Edits to a minibinder against an HDOD domain-containing protein

The target is an HDOD domain-containing protein from Gammaproteobacteria.

Target sequence: MERPPSDPHHSRLQEILHLPPLPAVAYQLLREVTSEDVDIRRLTGLIEQDPGLAARIVGIANSAYFARQREIHQVEDAITRVLGLNIVRGLAIGIALSKPFDVSACPEFELSRYWYRAFVSANLANALGPHLELETDLRECLFLAGLVHNLGQLVLVHAFPSRMADVFRQKQANPGESLLTLESQVLAMTEMQAGTLIGKRWKLPRCVTHTIQYRHEPNLAGRYELAVQTVAICSRAAEALYDDPDQAQLQLDDFGDHPSALTQEMLDDIMHKARHNDAQYRALAESIGTQEPPA

Starting binder, the first template: SLLEKFKKESQEITEELKGEVTEVEYNNREFYALLFQLFAEDEDFDDEDLEDMLANDQLFKDYVDLVIARIEKAEQ

Backbone model:
């Protein structure tokens, strides 16, 4: 049965359901990252199941920004001697999630901005969450939730590159305008809707899919509300730092309905932590954005 | 099946509102229809996820209740 042509509202959203599935290693990484038992041997084992992924990570560890005196040749060495467990975990997930998406038809899309925000959000949420009285299972989910909370943006750029190019041009012309508002005006849909559909199709943890869906309305997230708020705070920090790493500041008043445990000192601390690592996060974001085979 | 009736009625509701609501409101209803379709067509259906959304997202709950009411009326 042919689908009706030219139904812009029904056809555009439904196209998202037809994206190809992730490679098997990506599903394993997504499931295993929220486990308390993830360690160097487990992560190395998962990465090595995909020789292309392993080669990319080794290549990043040997790249100009990260290179050590002696070249490394194994994923375990990339973890233990160059990048660390947390960075390799994020790279493995980011590279694996990038595979189904082709963003090349939308040159206006800042892929480095996307991944910078992902890495910074993941690391800050993981650091901030223990101080906000989150339940243990929710704290363990914060890294993944932060890393993939903007997944819908990749989906929209892949599916509707010309319309997303228009969105990004309008954002550049009006920096104060929200990206979600522009997406609604141009596509009649948002990255939150696209990311939620894909996240549920991929069976991402509920903490993660609620973060994608309710990041701007955490009160609808039920028991996940505090985790969603945590990622929302860290995502805004990442956005501010990307644009102005030396001058960006967050005030408690910037968050109208914030967690009661959140203090200005906590905000200052996460901004300081992110600023200290800014160059590293930019290098990581550039590494995923190139999609080049390792040397 | 009940899930196929839900999908059909949700699409009909969305089409009946076309032009009577903003494009954003129209798209939000299509989003809920597709979201419920994902729950319905997935052999590994996550009952807790659906129950959590129905309990906490009043807009989603209102939409699901509307579609159920239409199915029940059509079967009278």
């Amino acid at each position: 049965m042919e689908r009706p042509p030219s139904d812009p509202h029904h056809s555009r959203l439904q196209e998202i359901l037809h994206l190809p599935p992730l490679p098997a290693v990506a599903y394993q990484l997504l499931r295993e990252v929220t486990s308390e038992d993830v360690d160097i041997r487990r992560l190395t084992g998962l990465i090595e199941q995909d020789p292309g992924l392993a080669a990319r990570i080794v290549g990043i560890a040997n790249s100009a920004y990260f290179a050590r005196q002696r070249e490394i040749h194994q994923v375990e060495d990339a973890i233990t001697r160059v990048l660390g467990l947390n960075i390799v975990r994020g790279l493995a997930i980011g590279i694996a999630l990038s595979k189904p998406f082709d963003v090349s038809a939308c040159p206006e899309f800042e892929l480095s901005r996307y991944w910078y925000r992902a890495f910074v959000s993941a690391n800050l949420a993981n650091a901030l969450g223990p101080h906000l009285e989150l339940e243990t299972d929710l704290r363990e989910c914060l890294f993944l939730a932060g890393l993939v909370h903007n997944l819908g943006q990749l989906v929209l750029v892949h599916a509707f590159p010309s319309r997303m190019a228009d969105v990004f041009r309008q954002k550049q012309a009006n920096p104060g305008e929200s990206l979600l508002t522009l997406e609604s005006q141009v596509l009649a849909m948002t990255e939150m809707q696209a990311g939620t559909l894909i996240g549920k199709r991929w069976k991402l943890p509920r903490c993660v899919t609620h973060t994608i869906q309710y990041r701007h309305e955490p009160n609808l997230a039920g028991r996940y509300e505090l985790a969603v708020q945590t990622v929302a705070i860290c995502s805004r920090a990442a956005e501010a730092l990307y644009d102005d790493p030396d001058q960006a500041q967050l005030q408690l008043d910037d968050f109208g309905d914030h967690p009661s445990a959140l203090t200005q000192e906590m905000l200052d601390d996460i901004m300081h932590k992110a600023r200290h690592n800014d160059a590293q996060y930019r290098a990581l974001a550039e590494s995923i954005g190139t999609q080049e085979p390792p040397a | 099946s009940l899930l196929e009736k839900f999908k059909k009625e949700s699409q009909e509701i969305t089409e009946e509102l076309k032009g009577e609501v903003t494009e954003v409101e129209y798209n939000n209803r299509e989003f809920y229809a597709l979201l419920f379709q994902l729950f319905a067509e997935d052999e590994d259906f996550d009952d807790e996820d659906l129950e959590d959304m129905l309990a906490n997202d009043q807009l989603f709950k209102d939409y699901v209740d509307l579609v159920i009411a239409r199915i029940e009326k059509a079967e009278q």

All structures and binding changes here are computed predictions, and none has been checked by measurement.

1. Q: In the binder, E23 and E30 of helix 2 rest on target H9 and L13, respectively. E30 also hydrogen-bonds to target Q14, and loop residue D42 pairs with target K203. Do E23F, E30L and D42E weaken the interaction? A: Yes, it is predicted to weaken greatly, and the template stays. No reliable pose emerges. Leucine cannot make E30's hydrogen bond, which may matter, but the edits cannot be judged separately.

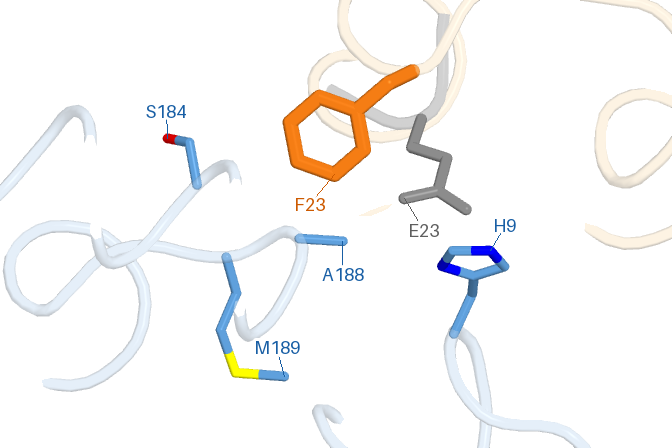
E23F near target H9, S184, A188 and M189, with the variant laid onto the template's pose (old side chain gray, new orange, target residues blue). In every panel, a dashed line is a polar contact in that particular model; the description keeps to bonds found in a majority of the models.

2. Q: Binder loop residues D42 and D46 form salt bridges with target K203 and R206, while N56 in helix 3 touches target G222. What is the verdict on D42S, D46E and N56D? A: Unfavorable: modelled binding is much weaker, so the template is unchanged. The binder shifts, and D56 reaches target R206 and H210. However, S42 and E46 find no lasting partner, and binder D49 loses target K200 and R206. One new salt bridge apparently cannot replace the original network.

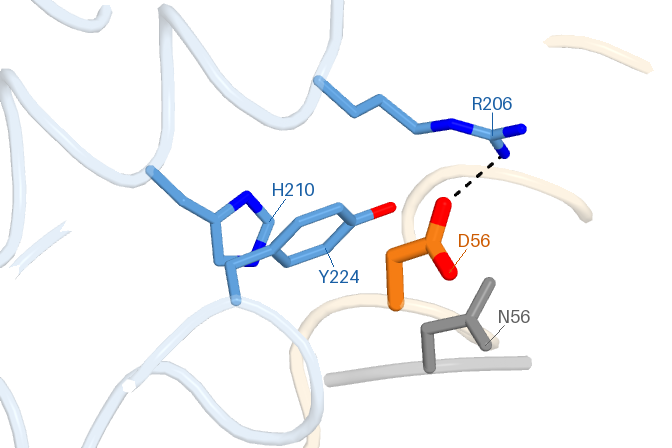
N56D with target R206, H210 and Y224, the old binder laid onto the new pose.

3. Q: On binder helix 2, L34 nestles among target L13, Q14, L17 and L197, and F39 lies against target K200. Do L34K and F39W compromise binding? A: Yes, severely in the prediction, and neither is kept. The variant has no dependable placement. Putting a charge among three leucines is probably costly, though the bulkier tryptophan may contribute.

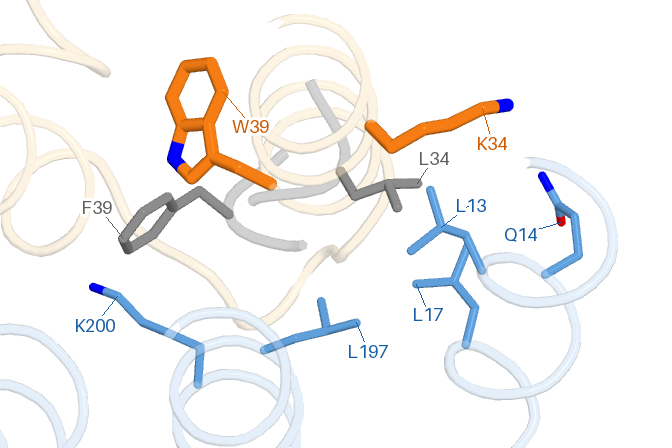
L34K and F39W with target L13, Q14, L17, L197 and K200.

4. Q: Binder E23 touches target H9, and binder F39 touches target K200. Do E23Y and F39L help or hurt? A: Neither: predicted binding is about the same, and the template stands. Y23 spreads over target E2 through P5, H10 and A188, while L39 still meets K200. The pose moves, with binder D42 switching from target K203 to R206 and binder D46 losing its salt bridge. Gains and losses may cancel.

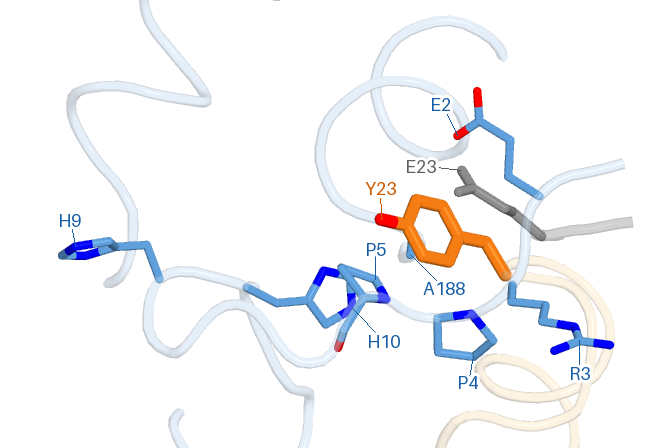
E23Y with target E2, R3, P4, P5, H9, H10 and A188.

5. Q: Binder E30 contacts target L13 and Q14, and binder D46 pairs with target R206. What happens to binding with E30F and D46A? A: Computed binding drops sharply, and the edits are discarded. No trustworthy pose is found. Both edits remove a carboxylate that had a polar partner, so either or both could be responsible.

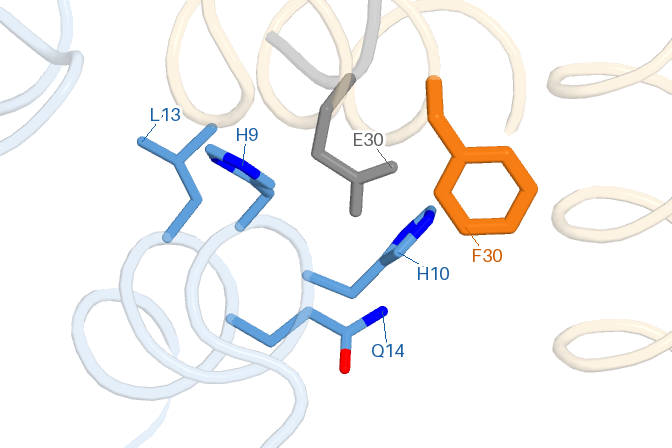
E30F near target H9, H10, L13 and Q14, with the variant laid onto the template's pose.

6. Q: On binder helix 2, E23 and Y26 sit against target H9 and H10, respectively. Which way does binding move with E23L and Y26I? A: Downward: predicted binding deteriorates, and the template remains. Neither new side chain holds a contact. Binder D46 and D49 also lose their salt bridges, despite new hydrogen bonds from binder Y32 and D52. The shorter aliphatic groups may suit the histidines poorly.

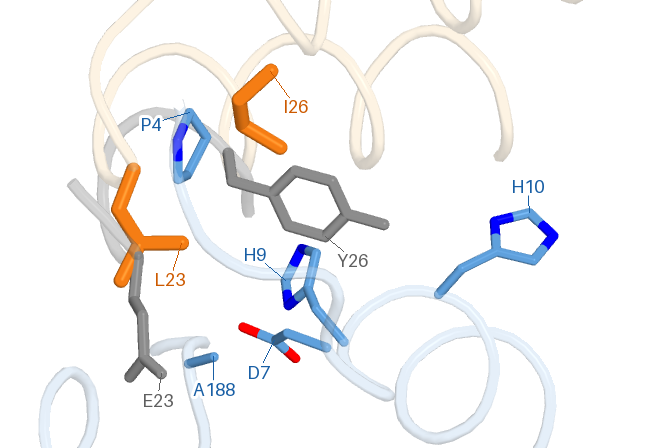
E23L and Y26I with target P4, D7, H9, H10 and A188.

7. Q: Binder Y26 touches target H10, F31 in helix 2 covers target Q193, T196 and L197, and loop residue D57 hydrogen-bonds to target Y214. Do Y26S, F31S and D57V weaken the interaction? A: Yes, a large loss is predicted, and nothing carries forward. The model cannot place the binder with confidence. Stripping away two aromatic rings and a hydrogen-bond acceptor plausibly leaves too little to grip with.

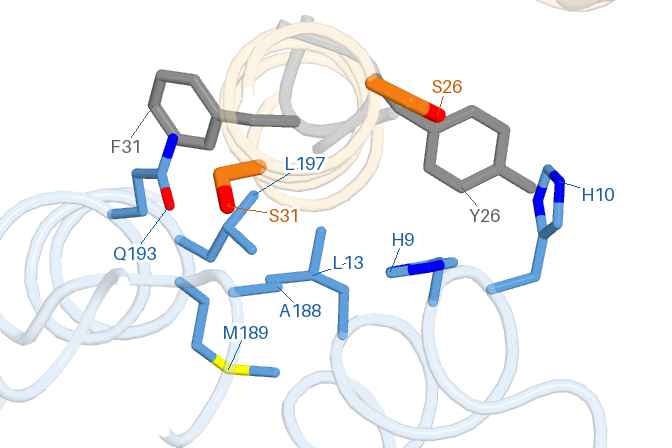
F31S and Y26S near target H9, H10, L13, A188, M189, Q193 and L197, with the variant laid onto the template's pose.

8. Q: Binder E30 leans on target L13 and hydrogen-bonds to Q14, while binder N56 touches target G222. What is the verdict on E30R and N56Q? A: Unfavorable: binding is expected to be far weaker, so the template holds. R30 only grazes target H10, L13 and Q14, without the hydrogen bond, whereas Q56 keeps its G222 contact. That makes position 30 the likelier cause, though it is not isolated.

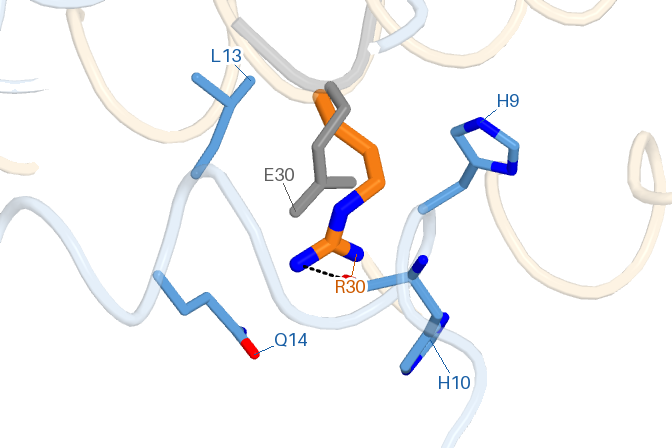
E30R with target H9, H10, L13 and Q14.

9. Q: Binder E15 in helix 1 has no regular target contact, L35 in helix 2 rests on target L197 and K200, and E48 in helix 3 pairs with target R206. Do E15I, L35R and E48D compromise binding? A: Yes, modelled binding suffers badly, and all are dropped. There is no reliable pose to inspect. Arginine may be repelled by target K200, and the shorter aspartate may fall short of R206.

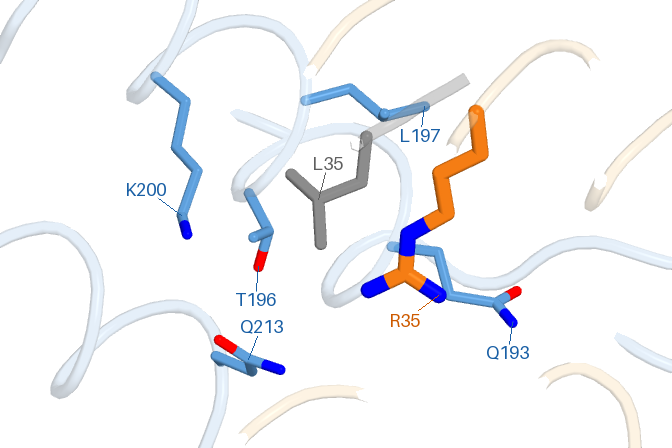
L35R with target Q193, T196, L197, K200 and Q213.

10. Q: Binder Y26 lies on target H10, and binder E30 meets target L13 and Q14. Do Y26T and E30K help or hurt? A: They hurt considerably in the prediction, leaving the template as it is. The binder finds no convincing position. Losing the ring and reversing the charge one helical turn away may together loosen this end of the interface.

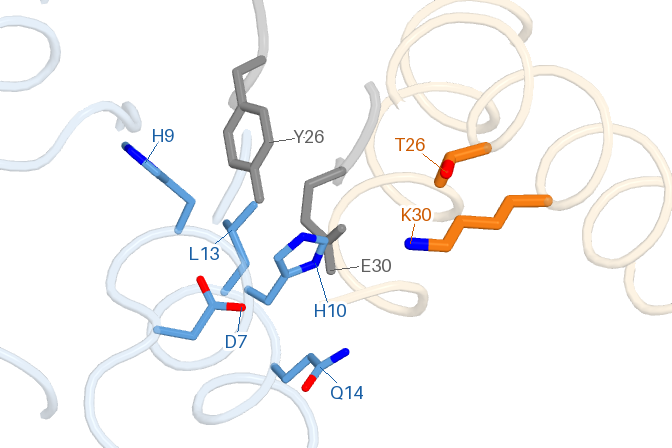
E30K and Y26T near target D7, H9, H10, L13 and Q14, with the variant laid onto the template's pose.

11. Q: Binder L35 rests on target L197 and K200, while M53 in helix 3 just brushes target K200, H210, Q213 and Y214. What happens to binding with L35V and M53R? A: Predicted binding increases, and this variant becomes the template. R53 hydrogen-bonds to target T209, H210 and Q213, and binder F31 gains contact with Q213. V35 only skims target T196 and L197. The gain probably comes from arginine, whose long side chain offers this polar patch hydrogen-bond donors that methionine lacks.

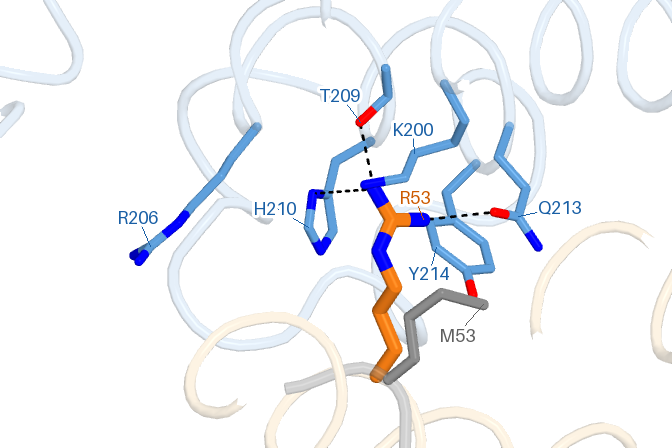
M53R with target K200, R206, T209, H210, Q213 and Y214.

12. Q: In the new template, binder E23 touches target A188. Binder N27, also in helix 2, contacts target L13 and hydrogen-bonds to the A188 backbone. Which way does binding move with E23N and N27A? A: Steeply downward, by prediction, so neither edit is adopted. No credible pose results. Alanine cannot make the bond to A188, a plausible cause, although E23N may share responsibility.

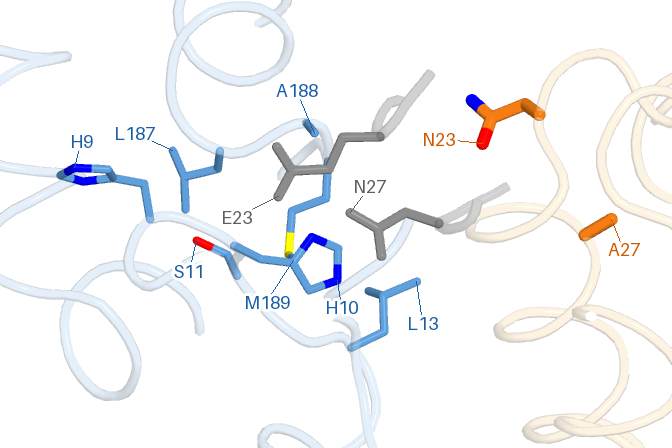
N27A and E23N near target H9, H10, S11, L13, L187, A188 and M189, with the variant laid onto the template's pose.

13. Q: Binder E30 touches target L13, binder L34 fits against target L13, Q14 and L197, and binder F39 meets target K200. Do E30K, L34Y and F39L weaken the interaction? A: Yes, the computed interaction is much weaker, and the template is retained. The binder's placement is uncertain. F39L was tolerated alongside E23Y in trial 4, so suspicion falls more on the charge reversal at 30 or the bulky tyrosine at 34.

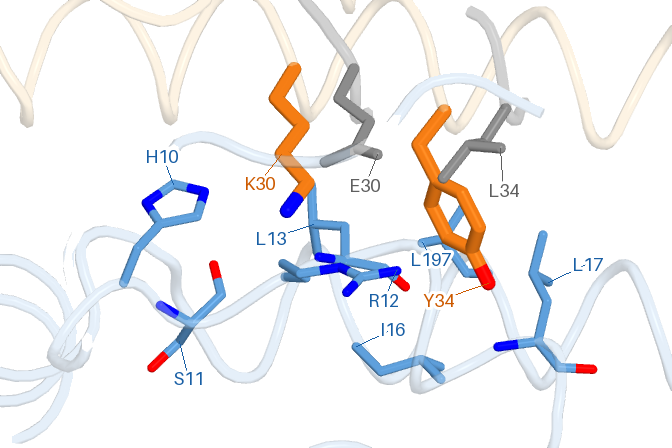
L34Y and E30K near target H10, S11, R12, L13, I16, L17 and L197, with the variant laid onto the template's pose.

14. Q: Binder V35 makes glancing contact with target T196 and L197, while binder D47 in helix 3 and Q58 in helix 4 have no stable target partners. What is the verdict on V35L, D47E and Q58P? A: Favorable: predicted binding is stronger, and all three edits enter the template. The restored L35 lies against target K200, P58 lightly touches target L220, and E47 remains unengaged. Leucine's longer reach may help, but the contacts do not explain any role for E47, and no edit is isolated.

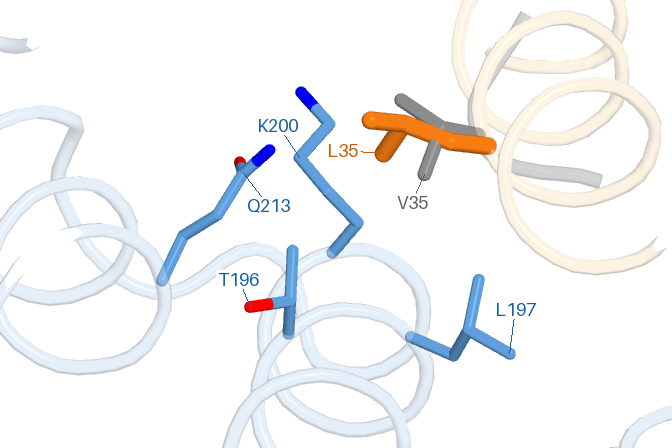
V35L with target T196, L197, K200 and Q213.

The best design is the trial 14 template, which carries D47E, M53R and Q58P. It is predicted to bind far better than the start, with a confidently modelled interface.

Final binder: SLLEKFKKESQEITEELKGEVTEVEYNNREFYALLFQLFAEDEDFDEEDLEDRLANDPLFKDYVDLVIARIEKAEQ

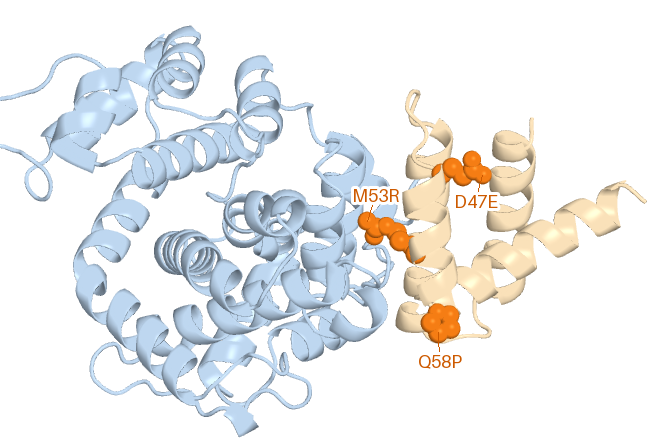
The whole final complex, with the target pale blue, the binder pale orange and side chains that differ from the start as orange spheres.

What does this target want from a binder? The predictions favor a nonpolar face on binder helix 2, with F31, L34, L35 and L38 covering target L13, L17, T196, L197 and the stem of K200. Beside it, the amides of binder N27 and N28 bond to the target's A188 backbone and Q193. Acidic binder residues D42, D46 and E48 answer target K203 and R206. Arginine suits binder position 53, facing target T209, H210 and Q213, while binder D57 bonds to target Y214.

The predictions also favor keeping binder Y26 and E30, since every variant replacing either fares worse. They argue against positive charge at 34 or 35, tyrosine at 34, small side chains at 27 or 31, and disturbing the acidic loop. Because every trial combines edits, these preferences for single positions remain inferences.